Side-chain changes in an antibody Fv directed at an NHLP leader peptide

The target is an NHLP leader peptide family natural product from Paenibacillus, possibly a single domain of it: MITVPSDRENELREQVIEKAWADSAFRLHLLTDPKAAILKEFGIDIPAEFNLKVLEETDDTFYLVLPKKPDDKDSLTSQVCVPRW

The starting Fv pairs a heavy chain (HC) with a light chain (LC): VH: EVQLQESGPSLVKPSQTLSLTCSVTGDSVTFFKSSWIRKFPGNKLEYMGYIMFNGDTYYHPSLKSRISITRDTSKNQYYLQLNSVTTEDTATYYCARDNLYYWGQGTSVTVSS VL: DIVLTQSPATLSVTPGDSVSLSCRASQSISKNLHWYQQKSHESPRLLIKYATLRASGIPSRFSGSGSGTDFTLSINSVETEDFGMYFCQQNYDSPYTFGGGTKLEIK

This is the structural model for those sequences.
Amino acid sequence: MITVPSDRENELREQVIEKAWADSAFRLHLLTDPKAAILKEFGIDIPAEFNLKVLEETDDTFYLVLPKKPDDKDSLTSQVCVPRW
Amino acid sequence: EVQLQESGPSLVKPSQTLSLTCSVTGDSVTFFKSSWIRKFPGNKLEYMGYIMFNGDTYYHPSLKSRISITRDTSKNQYYLQLNSVTTEDTATYYCARDNLYYWGQGTSVTVSS
Amino acid sequence: DIVLTQSPATLSVTPGDSVSLSCRASQSISKNLHWYQQKSHESPRLLIKYATLRASGIPSRFSGSGSGTDFTLSINSVETEDFGMYFCQQNYDSPYTFGGGTKLEIK
Repeated sequence: MITVPSDRENELREQVIEKAWADSAFRLHLLTDPKAAILKEFGIDIPAEFNLKVLEETDDTFYLVLPKKPDDKDSLTSQVCVPRW
Repeated sequence: EVQLQESGPSLVKPSQTLSLTCSVTGDSVTFFKSSWIRKFPGNKLEYMGYIMFNGDTYYHPSLKSRISITRDTSKNQYYLQLNSVTTEDTATYYCARDNLYYWGQGTSVTVSS
Repeated sequence: DIVLTQSPATLSVTPGDSVSLSCRASQSISKNLHWYQQKSHESPRLLIKYATLRASGIPSRFSGSGSGTDFTLSINSVETEDFGMYFCQQNYDSPYTFGGGTKLEIK
């Protein structure tokens, strides 16, 4: 499986994280309603068919993110790349 | 890579409308906020306003009665109109995107008879 | 409007000197303060994001500090290509505003 994030999606992700570190009101909004926070701050509409979860790591908690396993039937002709935010 | 290029007249007469174009490559004009900034003689910078993905605009209060920012998504361009210009509008005009991460080259506009 | 006051207005230095440029906000803006460099006949170039984060491709001799109302851009060992105008800019609240600039010039 190949994950190929676009440079623009990576740049948006970086800007969201940097703003969250710099601005506690934005960070709170992002954790509670991430699509609305991103829309308000950056003017970016994340399509309704996608769900966005924002997780904040702590000193003793980190996350291993498992991508969706390719289906063997899908692997016959395609694979699914999930946008990274 | 995101690239921005301003175009338009370098000389405008007082009371006329200043019209500028920003051509965007490497990104959709609807993906981020698309902004206009100007720099006056004497190095003062002013954030003039922006347009969002849905067409909503924000304008600096001092310009609100004279400014319009629009876009054409099919050409991947956005535009500045500034009505009823005076010599005080003489400046270098920049387009910028991503909360001012990417800037155009700038275009010098003189308002003079 | 949030007023950003930069000082000094002009800073004359010799290459190799280390300098600090000040930006003060009329109210707290958290870390929503960004630094730009503009050389003659060029567009502004982003140096520092969110008070402390260097933008991509910016040399490590540039660093930023501060939070709230007082912010500093530091240039360790100024090089000849560093001369020009430096502006701070806030995106905490509308209208977004710029400081009046500091001119860094050769002594």

Numbering is sequential along each chain, and residues without an HC or LC prefix belong to the target. The site comprises a strand near the N terminus, a helical stretch from R8 to A25 rich in charged residues, and the helix and loop from L39 to I44. All structures and effects come from comparing predicted complexes, and none is measured. The starting Fv, which is the first working design, cannot be placed reliably on the target.

Modeling suggests that, upon HC D98A, the binder loses affinity for the target. The change removes a carboxylate from CDR-H3, but with neither complex reliably placed, no contact can be blamed.

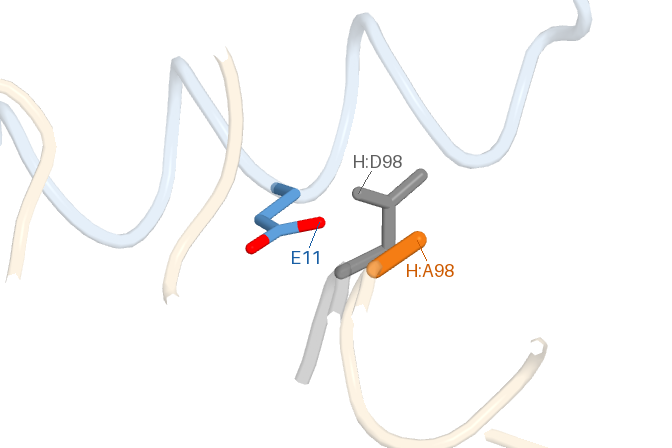
HC D98A near E11, with the old side chain in gray, the new one in orange and target residues in blue. Throughout, dashed lines are the polar contacts of just the one model drawn; the text goes by what most predictions agree on, which may be fewer bonds.

The next variant, HC F53N/LC N32Q/LC K49Y, is a looser predicted binder than the working design. It alters CDR-H2, CDR-L1 and the framework together, and its uncertain pose offers no explanation.

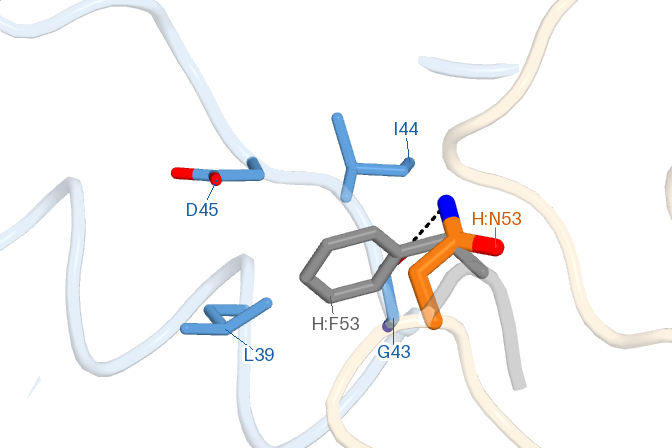
HC F53N with L39, G43, I44 and D45.

HC D27A is expected to leave binding about as it is. Removing this CDR-H1 charge leaves the placement unresolved, and the starting sequence is kept.

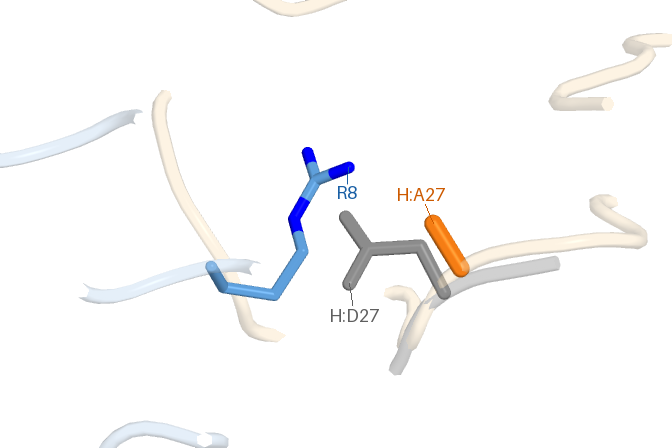
HC D27A beside R8.

With LC K49N, the binder is predicted to bind more weakly than the working design. A framework lysine gives way to a shorter, neutral amide, again without a dependable pose to interpret.

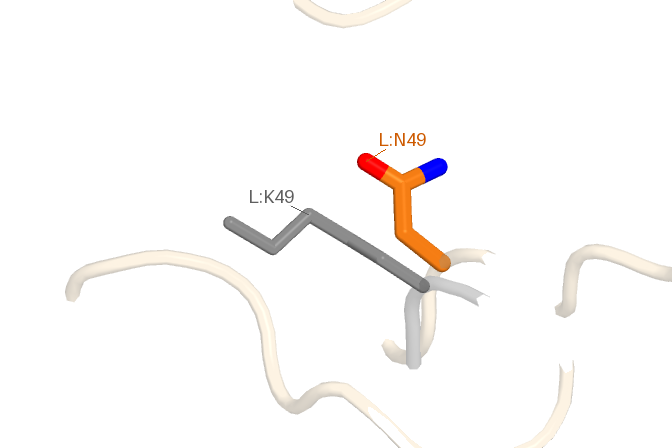
LC K49N, with no target residue near enough to be drawn.

Upon HC F53L/HC Y101W/LC N32F, the modeled affinity falls. The variant reshapes CDR-H2 and adds aromatic bulk to CDR-H3 and CDR-L1, but its orientation stays uncertain and the effects cannot be separated.

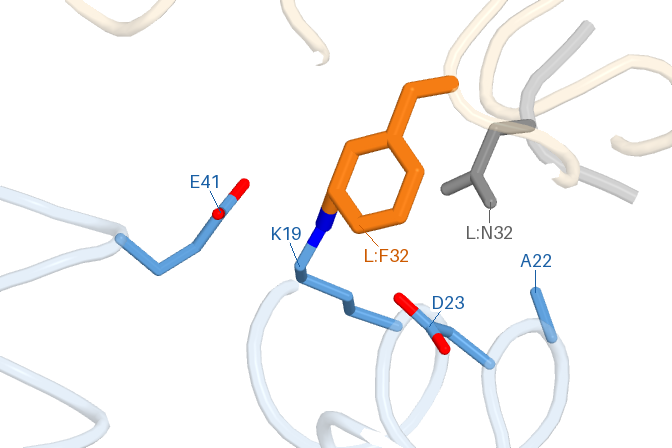
LC N32F among K19, A22, D23 and E41.

LC Y92K yields a tighter predicted binder than the working design. The Fv now takes a defined position, with the new CDR-L3 lysine forming a salt bridge to D23. A charge pair that tyrosine cannot offer plausibly helps fix the orientation. This variant becomes the working design.

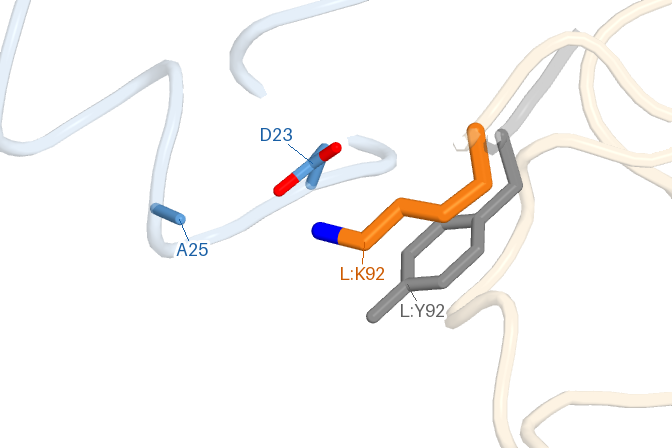
LC Y92K with D23 and A25.

LC S30E is expected to improve binding greatly. The CDR-L1 serine only grazes A22, whereas glutamate lies against D23 and hydrogen bonds to S24, including its backbone. These bonds appear to outweigh the nearness of two negative charges, perhaps eased by LC K92. Elsewhere, HC F53 meets D45, HC Y101 meets Q15 and LC N91 gains a backbone hydrogen bond with K19, while HC N99 loses its bond to Q15. The change is carried forward.

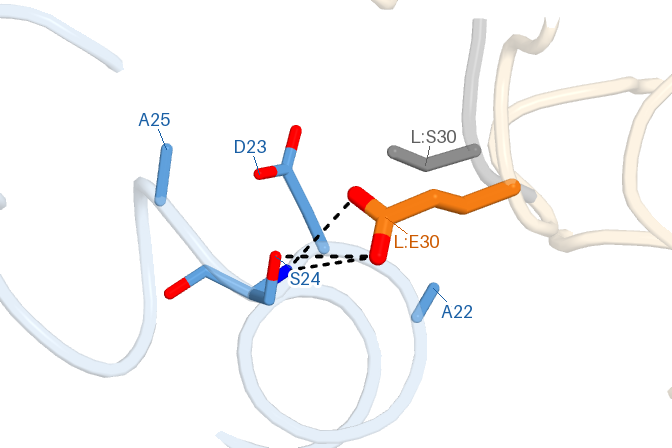
LC S30E with A22, D23, S24 and A25.

With HC F53T, the binder is predicted to bind about as strongly as the working design. Phenylalanine rests on D45, while the smaller threonine fits against G43 and I44 and hydrogen bonds to the backbone of G43 and D45. Neighboring contacts form too, but HC F32 leaves R8 and HC Y101 leaves Q15, which may cancel the gains. The change is not kept.

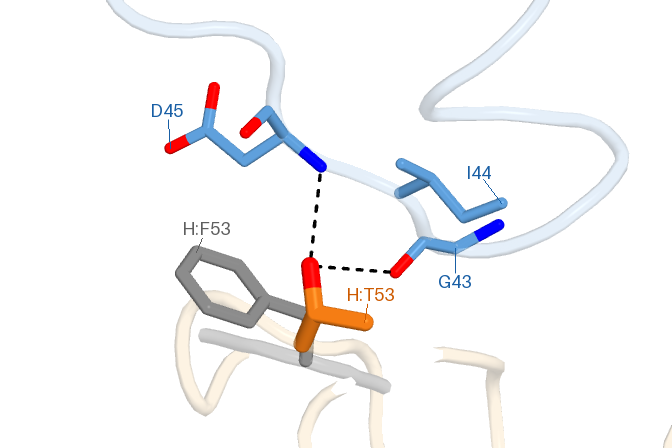
HC F53T against G43, I44 and D45.

Modeling suggests that, upon HC Y102F, the binder retains its affinity. Without the hydroxyl, this CDR-H3 residue loses its hydrogen bond to E11 and has no lasting target contact. The bond seems dispensable, although other shifts, including a new salt bridge from HC K33 to E41, may compensate. The working design stands.

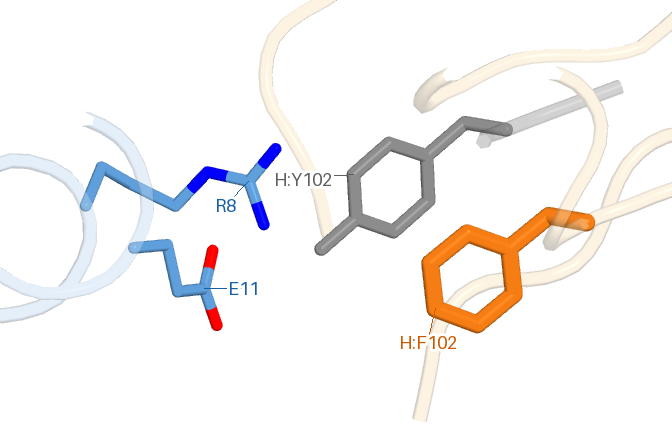
HC Y102F near R8 and E11.

HC F31L/HC F53V/HC Y102N gives a tighter predicted binder than the working design. In CDR-H1, HC F31 touches V4, whereas leucine lies along R8 and makes a backbone hydrogen bond with it. HC V53 trades D45 for G43 and I44, and HC N102 gives up the bond to E11. HC M52 now reaches E41 and HC N54 bonds to G43, backbone to backbone, while HC F32 loses R8 and L12, and HC K33 loses the E41 backbone. Smaller side chains may let the loops sit closer, but no single change can be credited. All three enter the working design.

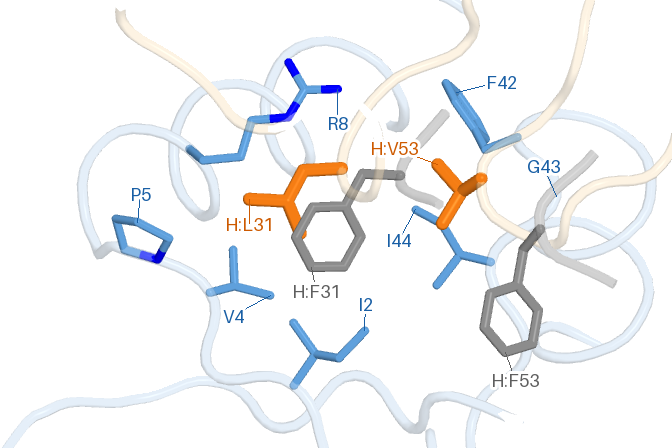
HC F31L/HC F53V with V4, P5, R8, F42, G43 and I44.

LC Y50K is expected to weaken binding severely. The CDR-L2 tyrosine lies across E18, K19 and A22, and with lysine the defined pose disappears. The flat ring probably covers this helix face in a way that a flexible, charged chain cannot, even with the acidic E18 nearby.

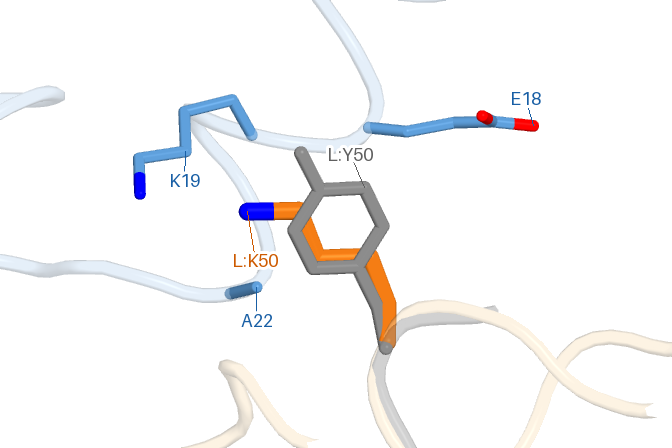
LC Y50K with E18, K19 and A22.

With HC M52L, predicted binding is about as strong as in the working design. Methionine spans E41, F42 and G43, and leucine keeps the last two. HC V53 gains a backbone hydrogen bond with F42, while LC N32 loses its bond to K19. Either hydrophobic residue seems to serve, and methionine stays.

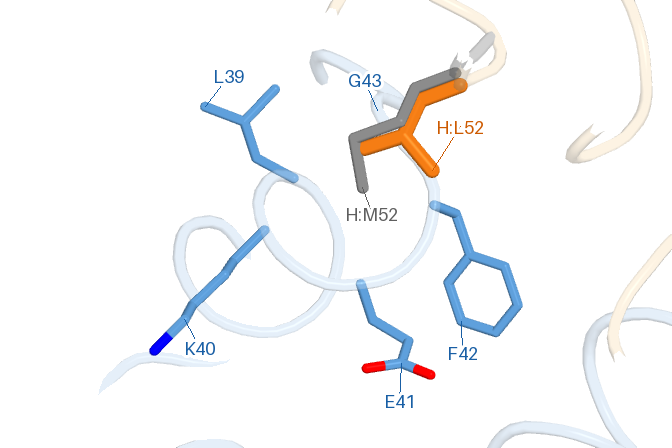
HC M52L along L39 to G43.

Upon HC N54Y, the binder loses affinity in the model. Asparagine nestles against G43, their backbones hydrogen bonded, whereas tyrosine contacts D45 instead, and HC M52 slips off E41. The ring likely prevents CDR-H2 from approaching as closely, and new LC contacts with E18 and K19 do not make up for it.

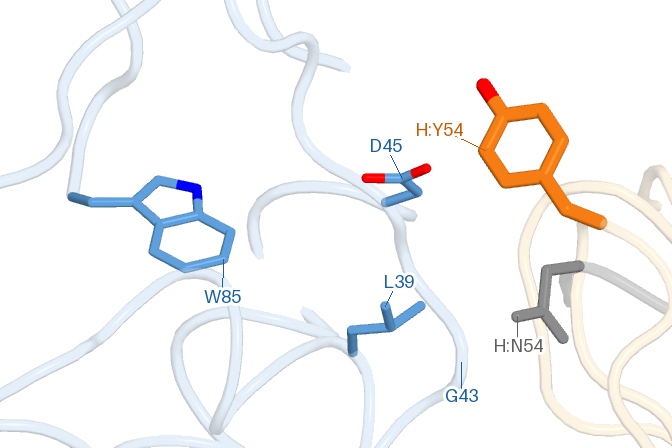
HC N54Y with L39, G43, D45 and W85.

HC D27E gives about as tight a predicted binder as the working design. The longer acid reaches R8, and HC L31 picks up P5, but the like charge of E11 remains close. The added contact brings no evident benefit, so aspartate stays.

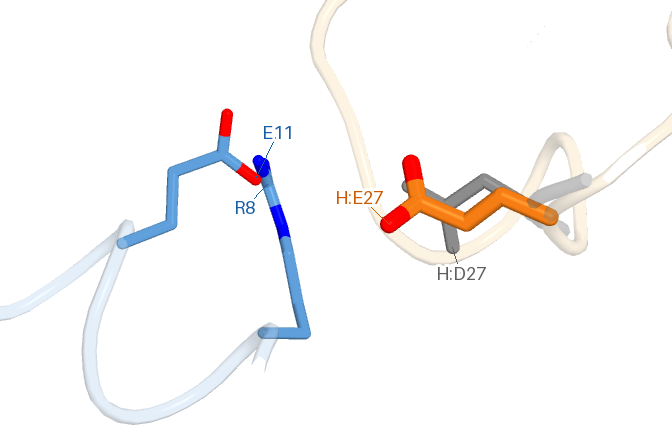
HC D27E with R8 and E11.

HC R97K is expected to leave binding essentially unchanged. Both bases form a salt bridge from CDR-H3 to E11 while sitting near the positive R8, so charge appears to matter more than shape. HC M52 loses E41 without apparent cost, and arginine is retained.

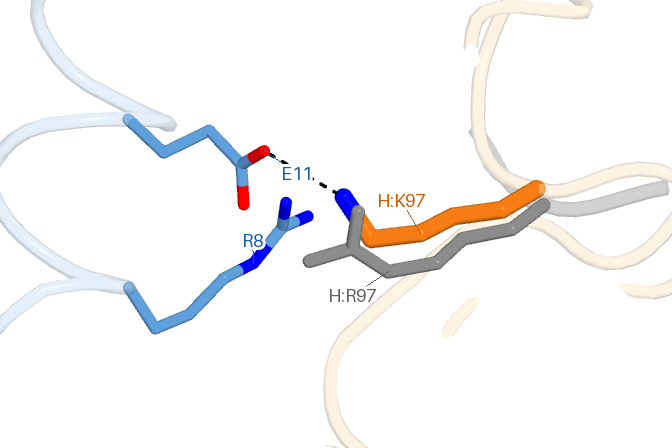
HC R97K with R8 and E11.

With LC E30V, the binder is predicted to bind far more weakly than the working design. Valine still touches D23 and removes the like-charge pairing, but it loses S24 and the hydrogen bonds made there. HC M52 also leaves E41. As with the earlier serine, the result suggests that reaching S24 with an acceptor is what counts.

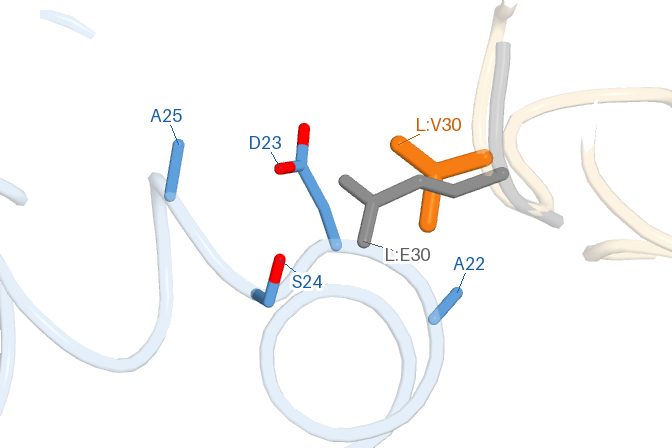
LC E30V with A22, D23, S24 and A25.

Modeling suggests that, upon HC M52L/HC D98S/LC L53K, the binder loses affinity. HC L52 now touches only G43. HC D98 has a salt bridge to R8 and a hydrogen bond to Q15, despite lying near E11, and serine keeps neither. In CDR-L2, LC K53 preserves the leucine's contact with E18 and adds a salt bridge. Because HC M52L alone is neutral and HC D98A is also unfavorable, the lost aspartate is the likeliest cause, though it is not isolated here.

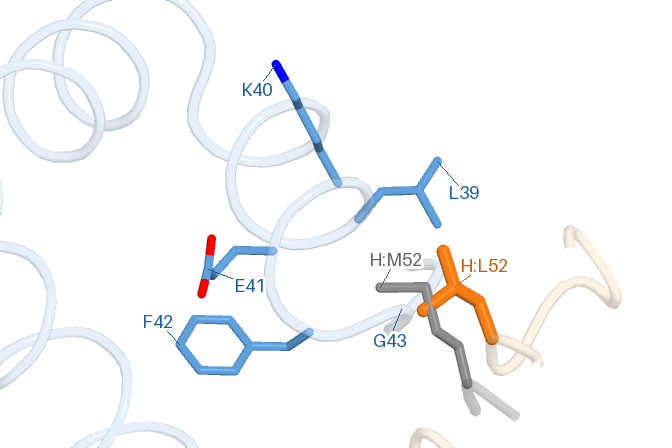
HC M52L, one of this variant's changes, along L39 to G43.

LC E30M/LC Y50R/LC L53Y produces a far looser predicted binder than the working design. It replaces the glutamate bonded to S24, the ring over E18, K19 and A22, and the leucine beside E18, and the Fv can no longer be placed with confidence. This agrees with the single changes at LC positions 30 and 50, but leaves the role of LC L53Y unknown.

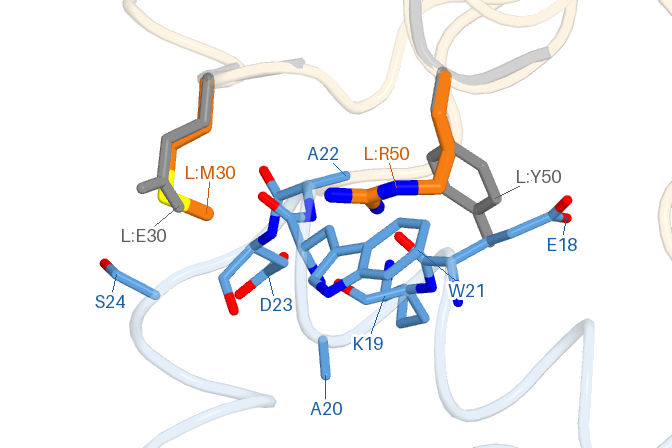
LC E30M/LC Y50R with the target from E18 to S24.

The best design overall carries HC F31L/HC F53V/HC Y102N/LC S30E/LC Y92K. It has a confidently modeled interface and is predicted to bind far better than the start: VH: EVQLQESGPSLVKPSQTLSLTCSVTGDSVTLFKSSWIRKFPGNKLEYMGYIMVNGDTYYHPSLKSRISITRDTSKNQYYLQLNSVTTEDTATYYCARDNLYNWGQGTSVTVSS VL: DIVLTQSPATLSVTPGDSVSLSCRASQSIEKNLHWYQQKSHESPRLLIKYATLRASGIPSRFSGSGSGTDFTLSINSVETEDFGMYFCQQNKDSPYTFGGGTKLEIK

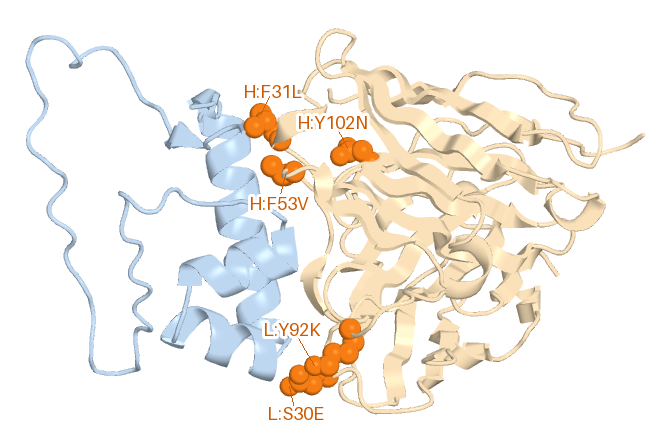
The whole final complex, with the target in pale blue, the binder in pale orange and the side chains that differ from the start as orange spheres.

The predictions favor a binder anchored on E18 to S24 by its light chain. The best-supported features are a glutamate at LC 30 bonding to S24, a tyrosine at LC 50 covering E18, K19 and A22, and a lysine at LC 92 pairing with D23. Around them, LC K49 forms a salt bridge with E18, LC K31 meets the A22 backbone, and LC N32 bonds to K19 and D23.

On the heavy chain, the models favor complementary charges in CDR-H3, with arginine or lysine at HC 97 for E11 and, less certainly, aspartate at HC 98 for R8 and Q15. Against E41 to I44, they accept methionine or leucine at HC 52 and favor asparagine over tyrosine at HC 54. Leucine at HC 31, valine at HC 53 and asparagine at HC 102 are supported only as a set.

The changes to avoid, by these predictions, are a hydrophobic residue at LC 30, a basic residue at LC 50, a bulky ring at HC 54 and removal of the acid at HC 98. Relieving a like-charge pair or adding a salt bridge need not help when it costs established contacts.